# Side-chain edits in a minibinder against the lichenan-specific phosphotransferase IIB component

The target is the lichenan-specific phosphotransferase enzyme IIB component from Bacillota.

Target sequence: MKIVLCCAGGFSTTMLMDSMKNTIKKSEKLKEKDFKFIAIPVDILESEVEGCDAVVVGPQIAHKLDYIKSIIDPHEIPYVVVDKETYGKMDGATVLKKVLIECKKADMKKIK

Starting binder sequence: STMSEINELERGIHELLPDNHPIVTKFFRQLRKDYREASKMSLRELEKQAQDYMDFMSIILAGVPKKIAEREYNRLKRILDKMLEEKRAQ

Predicted starting complex, target first:
Amino acid sequence: MKIVLCCAGGFSTTMLMDSMKNTIKKSEKLKEKDFKFIAIPVDILESEVEGCDAVVVGPQIAHKLDYIKSIIDPHEIPYVVVDKETYGKMDGATVLKKVLIECKKADMKKIK
Amino acid sequence: STMSEINELERGIHELLPDNHPIVTKFFRQLRKDYREASKMSLRELEKQAQDYMDFMSIILAGVPKKIAEREYNRLKRILDKMLEEKRAQ
């Protein structure tokens, strides 16, 4: 599962990504080998859509959501916009849970 | 000095956000690294990182009284502006 994290770029995206990875490490059900995380600035999102299963959108760039959707919607890639409270706490468990829910919804939609 | 200002800002943020010590520590560790290694970064990279620092600071201070949050936000802005000015002078 390839998860692309889009924020303004830089350190905060890396911190969230690390929190999500740590959630997987502590999980009895999830395996690290089943996940690939890529943290990128939104400017290069188009180059990472191939094989992308989900996009995480940081609150700093939520105003660019229409642009992000113009890139991912043609590929039917689900997304999560992280609220400021979750982001400020670096709550990777909550973000990962929302990502998995959206991926399941997207898979069910494609079948039907 | 700029490093002294970074250290003073970190102490202030830790006092304001006692439940966020690991996050605040990581923030300032990265800020110090960028300050020390600014010569290895392009101006564009440093500008994007500076904006990320400002945006994140505003997020973590959202629960702090407005006057206090603005003071700390402005202290960070002064530090980042100095870093950018030094970079532009190269």
């Amino acid at each position: 599962m390839k998860i692309v994290l889009c924020c303004a770029g830089g350190f905060s995206t890396t911190m969230l990504m690390d929190s999500m990875k740590n959630t997987i490490k502590k999980s009895e059900k999830l395996k690290e080998k089943d996940f690939k995380f890529i943290a990128i600035p939104v400017d290069i999102l188009e180059s990472e859509v191939e094989g992308c299963d989900a996009v995480v959108v940081g609150p700093q760039i939520a105003h660019k959501l229409d642009y992000i959707k113009s890139i991912i919607d043609p590929h039917e890639i689900p997304y999560v916009v992280v609220d400021k409270e979750t982001y400020g706490k670096m709550d990777g468990a909550t973000v990962l849970k929302k990502v998995l829910i959206e991926c399941k919804k997207a898979d069910m939609k494609k079948i039907k | 000095s700029t490093m002294s200002e970074i250290n003073e800002l970190e102490r202030g943020i830790h006092e304001l956000l006692p439940d966020n010590h690991p996050i605040v520590t990581k923030f300032f560790r990265q800020l110090r690294k960028d300050y020390r290694e600014a010569s290895k970064m392009s101006l564009r990279e440093l500008e994007k990182q500076a904006q990320d620092y400002m945006d994140f600071m505003s997020i973590i201070l959202a629960g702090v009284p407005k006057k206090i949050a603005e003071r700390e936000y402005n202290r960070l802005k002064r530090i980042l502006d100095k870093m950018l000015e030094e970079k532009r002078a190269q």

All structures and changes in binding described here are computed predictions, not laboratory measurements.

## 1. Gln30Phe

Gln30Phe, applied to the starting binder, yields a predicted tighter binder. In the binder's second helix, Gln30 touches only target Phe11, whereas phenylalanine also reaches target Thr14 and Met15. The ring probably covers this largely nonpolar face of the target helix better than a polar amide can, outweighing a lost contact between binder Phe56 and target Ser12. The edit is carried forward.

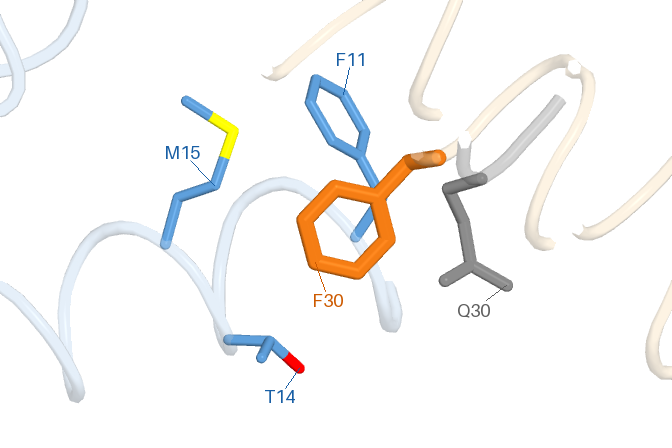
Gln30Phe beside target Phe11, Thr14 and Met15, with the old side chain gray, the new one orange and target residues blue. Dashes in these pictures mark polar contacts in a single prediction; the description keeps to bonds found in a majority of the models.

## 2. Asp52Met

Asp52Met is likely, relative to the best design so far, to be highly detrimental to binding. From the binder's third helix, Asp52 hydrogen-bonds to the backbone of target Phe11 and Ser12 and to the Ser12 side chain. These residues begin a helix, where exposed backbone amides generally welcome a carboxylate. Methionine offers no comparable bonds, which may be why the candidate cannot be placed reliably on the target. Asp52 stays.

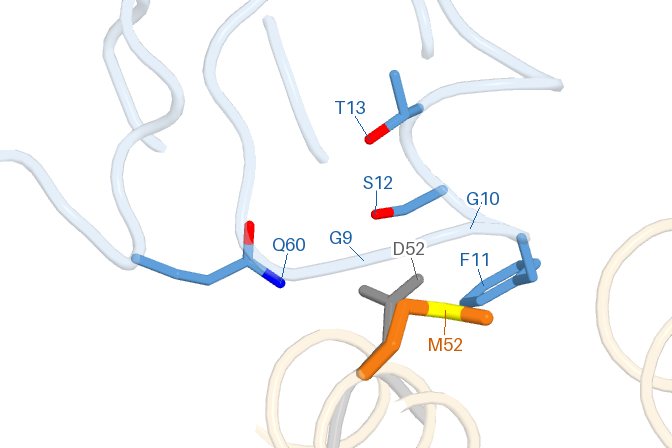
Asp52Met, laid onto the earlier design's pose, near target Gly9, Phe11, Ser12 and Gln60.

## 3. Phe56Leu

By the model's reckoning, the Phe56Leu candidate is a much weaker binder than the best design so far. Phe56, in the binder's third helix, bridges target Phe11 and a second patch comprising target Tyr87, Gly88 and Met90. With leucine, the arrangement of the complex becomes uncertain. The smaller side chain presumably cannot fill the space occupied by the flat ring, and phenylalanine is retained.

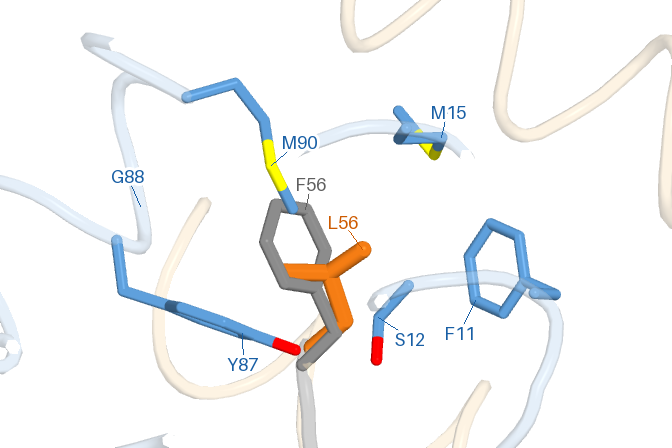
Phe56Leu among target Phe11, Tyr87, Gly88 and Met90.

## 4. Ile23Val

Ile23Val is predicted to yield a much tighter binder than the best design so far. Ile23, in the binder's second helix, rests against target Met15, Lys89 and Met90. Valine gives up Met15 but keeps the others, and binder Asn20 gains a hydrogen bond to the backbone of target Gly88. Removing a methyl group may let the neighboring binder loop settle closer, in which case the benefit is indirect. Val23 is carried forward with Phe30.

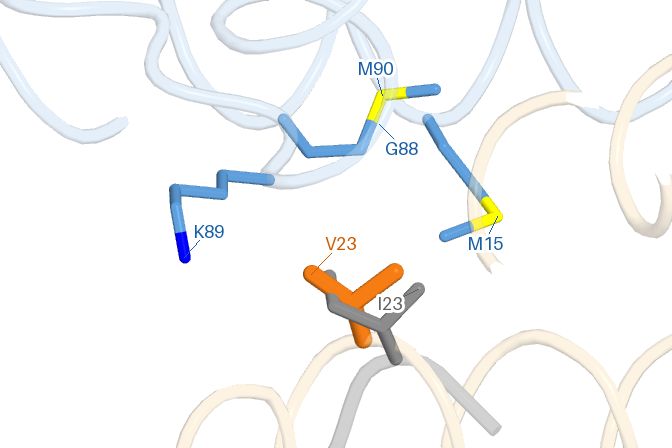
Ile23Val with target Met15, Gly88, Lys89 and Met90.

## 5. Ile59Leu

Ile59Leu is likely detrimental to binding, compared with the best design so far. In the binder's third helix, Ile59 lies against target Gln60 and Lys84, while leucine keeps only Lys84. Since the two side chains are isomers, the loss points to shape: branching close to the backbone seems to position isoleucine to meet both neighbors. The edit is dropped.

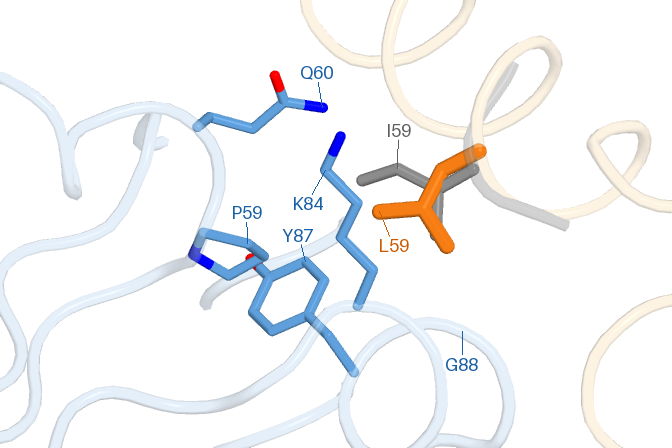
Ile59Leu near target Pro59, Gln60, Lys84 and Tyr87.

## 6. Phe27Met

The model rates the Phe27Met candidate a stronger binder than the best design so far. Both side chains contact target Phe11 from the binder's second helix, and the only new contact is between binder Asp52 and target Ala8. Flexible methionine may ease the fit around target Phe11 while keeping its surroundings nonpolar, although the contacts alone explain little. Met27 joins Val23 and Phe30 in the design carried forward.

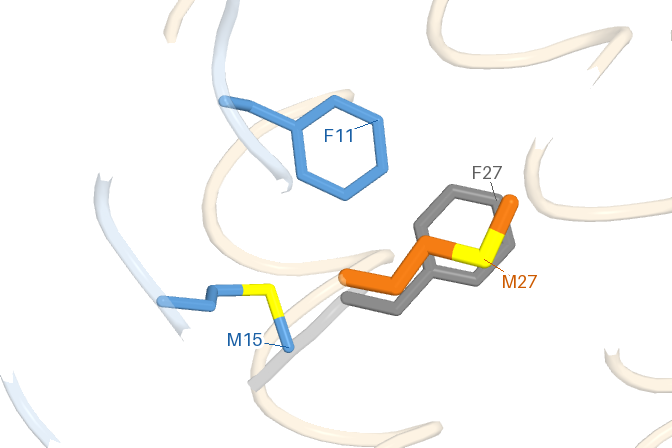
Phe27Met beside target Phe11 and Met15.

## 7. Phe56Ile

Phe56Ile, applied to the best design so far, yields a binder predicted to be much looser. Isoleucine still touches target Phe11, Ser12 and Tyr87 but no longer reaches Gly88 or Met90. Binder Asn20 also loses its hydrogen bond, and binder Asp52 parts from target Ala8 and Gly10, although binder Val23 picks up target Met15. A short, branched side chain appears unable to span this site, so Phe56 remains.

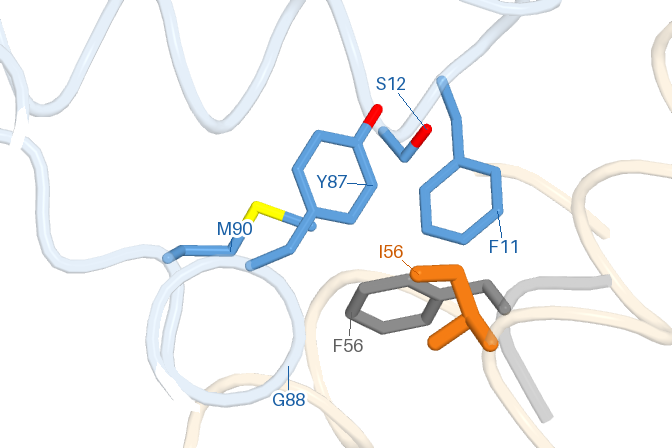
Phe56Ile among target Phe11, Ser12, Tyr87, Gly88 and Met90.

## 8. Asn20Gly

Asn20Gly is expected to weaken binding relative to the best design so far. From a binder loop, Asn20 hydrogen-bonds to the backbone of target Gly88, whereas glycine makes no lasting contact with the target. The result suggests that this bond contributes, though the added flexibility of glycine could also carry a cost. Asn20 is kept.

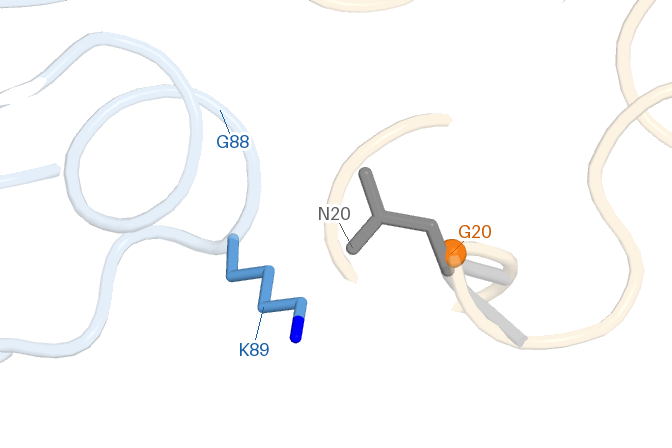
Asn20Gly next to target Gly88 and Lys89.

## 9. Asp52Tyr

By the model's reckoning, the Asp52Tyr candidate binds far more weakly than the best design so far. Aspartate fits closely against target Ala8, Gly10 and Phe11 while hydrogen-bonding to the start of the target helix. With tyrosine, no dependable binding geometry emerges. Its bulky, neutral ring probably suits neither the space nor the backbone amides there, and the edit is set aside.

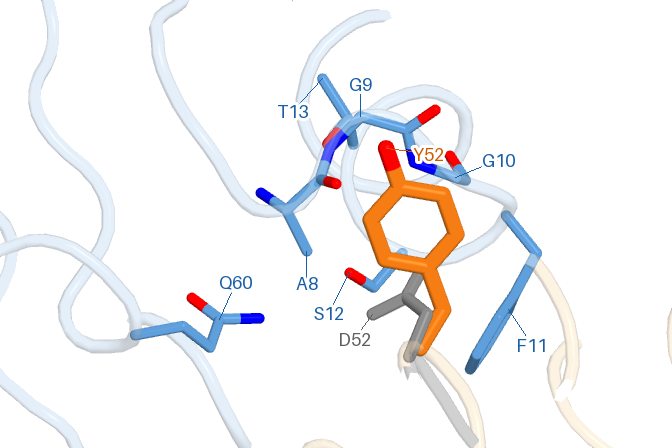
Asp52Tyr, laid onto the earlier design's pose, near target Ala8, Gly10, Phe11 and Ser12.

## 10. Phe56Tyr

Phe56Tyr yields a looser binder, in the prediction, than the best design so far. The ring keeps target Phe11, Tyr87, Gly88 and Met90 but loses Ser12. Tyrosine forms a hydrogen bond to the backbone of target Gly88 while binder Asn20 loses its own, and binder Val23 gains target Met15. The hydroxyl thus seems merely to exchange one bond for another, perhaps at the cost of burying a polar group. Phe56 is retained.

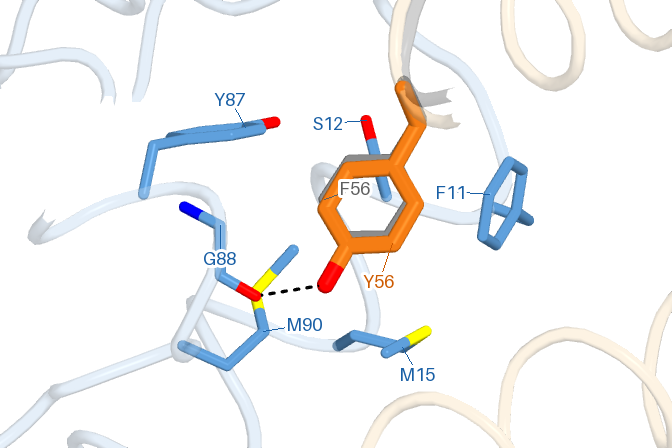
Phe56Tyr with target Phe11, Ser12, Tyr87, Gly88 and Met90.

## 11. Asp52Ala

Asp52Ala is likely to be strongly detrimental to binding, set against the best design so far. Alanine still touches target Phe11, but the hydrogen bonds to target Phe11 and Ser12 disappear, as does the packing against Ala8 and Gly10. Binder Phe56 also loses target Ser12. Alanine is too small to crowd the site, which suggests that the missing polar interactions are costly in themselves. Asp52 stays.

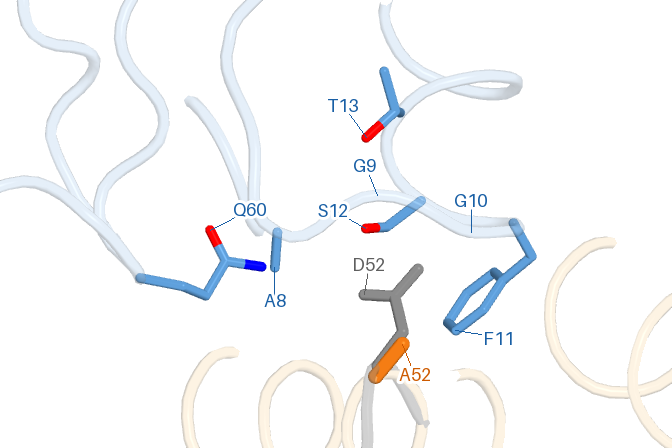
Asp52Ala beside target Ala8, Gly10, Phe11 and Ser12.

## 12. Asp52His

The model judges the Asp52His candidate a weaker binder than the best design so far. Histidine lies along target Gly9, Gly10 and Phe11 without aspartate's hydrogen bonds. Binder Gln49 loses its contact with target Gly10 and its bond to the Phe11 backbone, and binder Phe30 loses target Thr14, while binder Ile59 gains target Tyr87. The remaining packing may explain why the penalty is milder than for the other replacements here, but the edit is not kept.

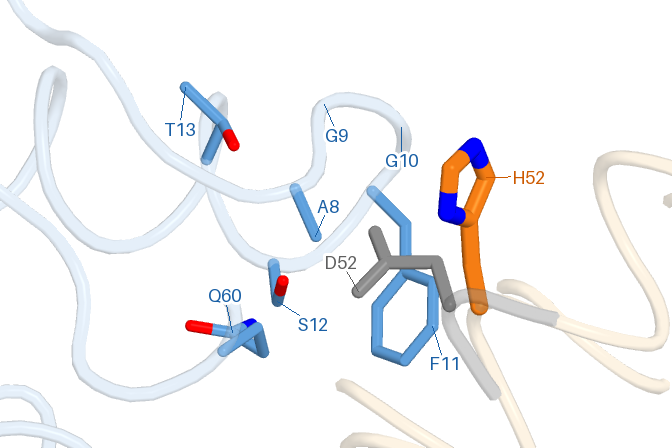
Asp52His near target Gly9, Gly10, Phe11 and Ser12.

## 13. Ile59Ala

Ile59Ala, applied to the best design so far, yields much looser computed binding. Where isoleucine meets target Gln60 and Lys84, alanine only grazes target Lys84 and Gly88. Binder Asp52 loses target Ala8, and binder Phe56 loses target Ser12. The bulk of Ile59 may therefore help seat the rest of the third helix, and the edit is discarded.

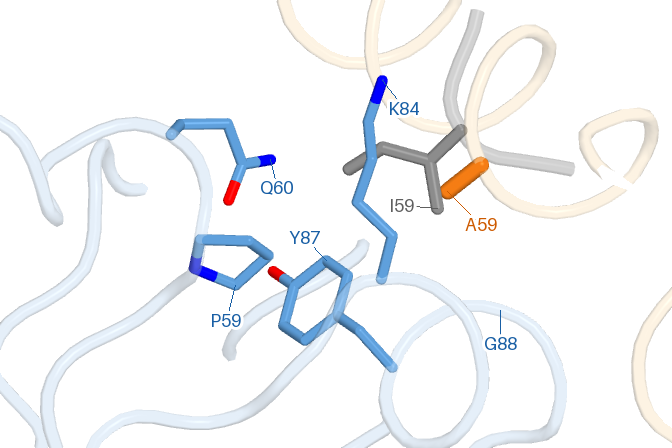
Ile59Ala with target Gln60, Lys84, Tyr87 and Gly88.

## 14. Tyr53Asn

Tyr53Asn is likely unfavorable for binding, relative to the best design so far. Either residue touches target Phe11 from the binder's third helix, but with asparagine, binder Phe30 loses target Thr14 and binder Gln49 loses target Gly10. A small amide probably encloses the target's ring less well than an aromatic side chain does. Tyr53 remains.

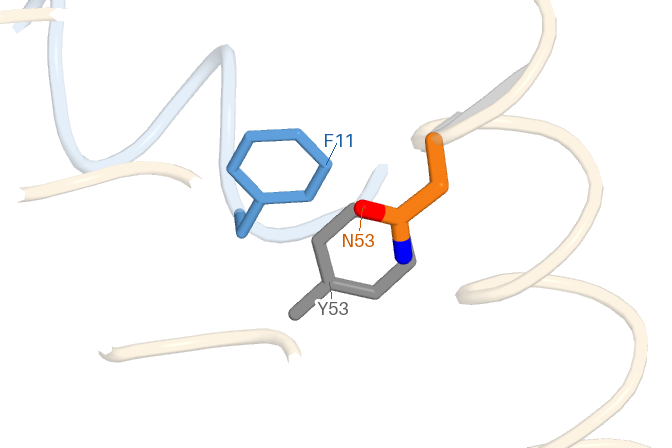
Tyr53Asn beside target Phe11.

## 15. Ile59Ser

As modelled, the Ile59Ser candidate is a far weaker binder than the best design so far. Serine keeps target Lys84 but not Gln60, and binder Phe30, Gln49 and Asp52 lose target Thr14, Gly10 and Ala8, respectively. Leucine, alanine and serine all forfeit target Gln60, and the small residues fare worst, suggesting that both shape and nonpolar volume matter. Ile59 is kept.

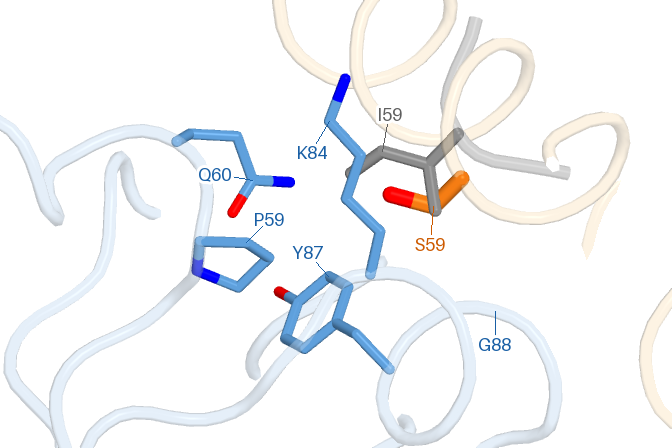
Ile59Ser near target Pro59, Gln60 and Lys84.

## 16. Ala89Ser

Ala89Ser yields a binder predicted to be about equivalent to the best design so far. This position lies in the binder's fourth helix, and neither residue engages the target consistently, so the added hydroxyl presumably has nothing to act on at the interface. The edit is not carried forward.

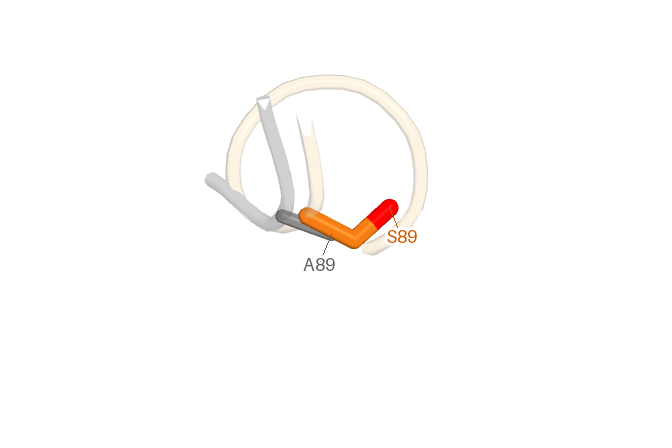
Ala89Ser, with no target residue close enough to be drawn.

## 17. Phe56Leu

Phe56Leu, now made in the presence of Val23 and Met27, is again likely to be highly detrimental to binding relative to the best design so far. This time leucine can be placed, touching target Phe11, Tyr87 and Met90 but missing Ser12 and Gly88, while binder Phe30 loses target Thr14. Together with the large penalty for isoleucine and the lesser one for tyrosine, this suggests that the site needs the breadth of an aromatic ring. Phe56 stays.

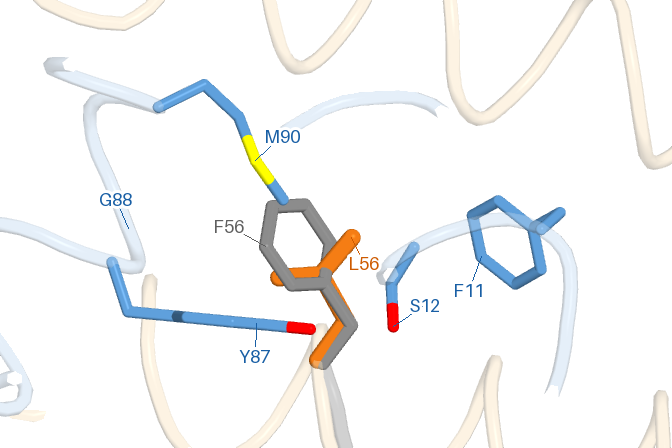
Phe56Leu among target Phe11, Ser12, Tyr87, Gly88 and Met90.

## The best design and what the target favors

The best design overall is candidate 6, Ile23Val/Phe27Met/Gln30Phe. Its interface is modelled with confidence, and it is predicted to bind much more tightly than the starting binder.

Final binder sequence: STMSEINELERGIHELLPDNHPVVTKMFRFLRKDYREASKMSLRELEKQAQDYMDFMSIILAGVPKKIAEREYNRLKRILDKMLEEKRAQ

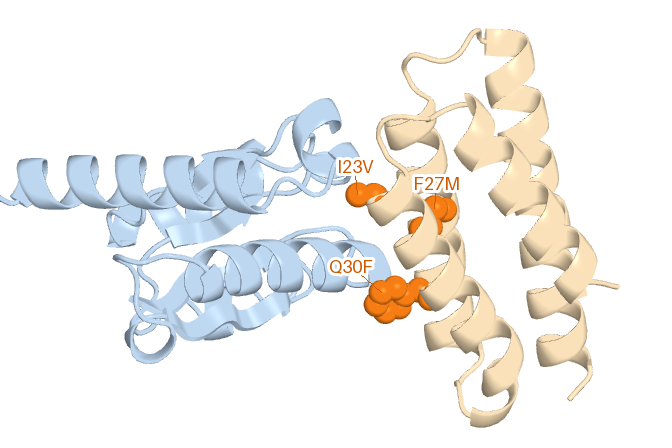
The whole final complex, with the target pale blue, the binder pale orange and the side chains that differ from the start as orange spheres.

The predictions favor a binder anchored by its third helix. There, Asp52 supplies a compact carboxylate for the helix start at target Phe11 and Ser12, Phe56 spans from target Phe11 to Tyr87, Gly88 and Met90, and Ile59 sets branched, nonpolar bulk against target Gln60 and Lys84.

Around this core, they favor enclosing target Phe11 with aromatic side chains at binder positions 30 and 53 and a flexible methionine at 27. Near target Gly88 to Met90, they prefer the smaller valine to isoleucine at binder position 23, together with an asparagine at 20 that can hydrogen-bond to the target backbone.

The predictions argue against giving up the carboxylate at binder position 52, using an aliphatic or hydroxylated side chain at 56, shrinking or reshaping Ile59, placing polar amides at 30 or 53, and removing the side chain of Asn20.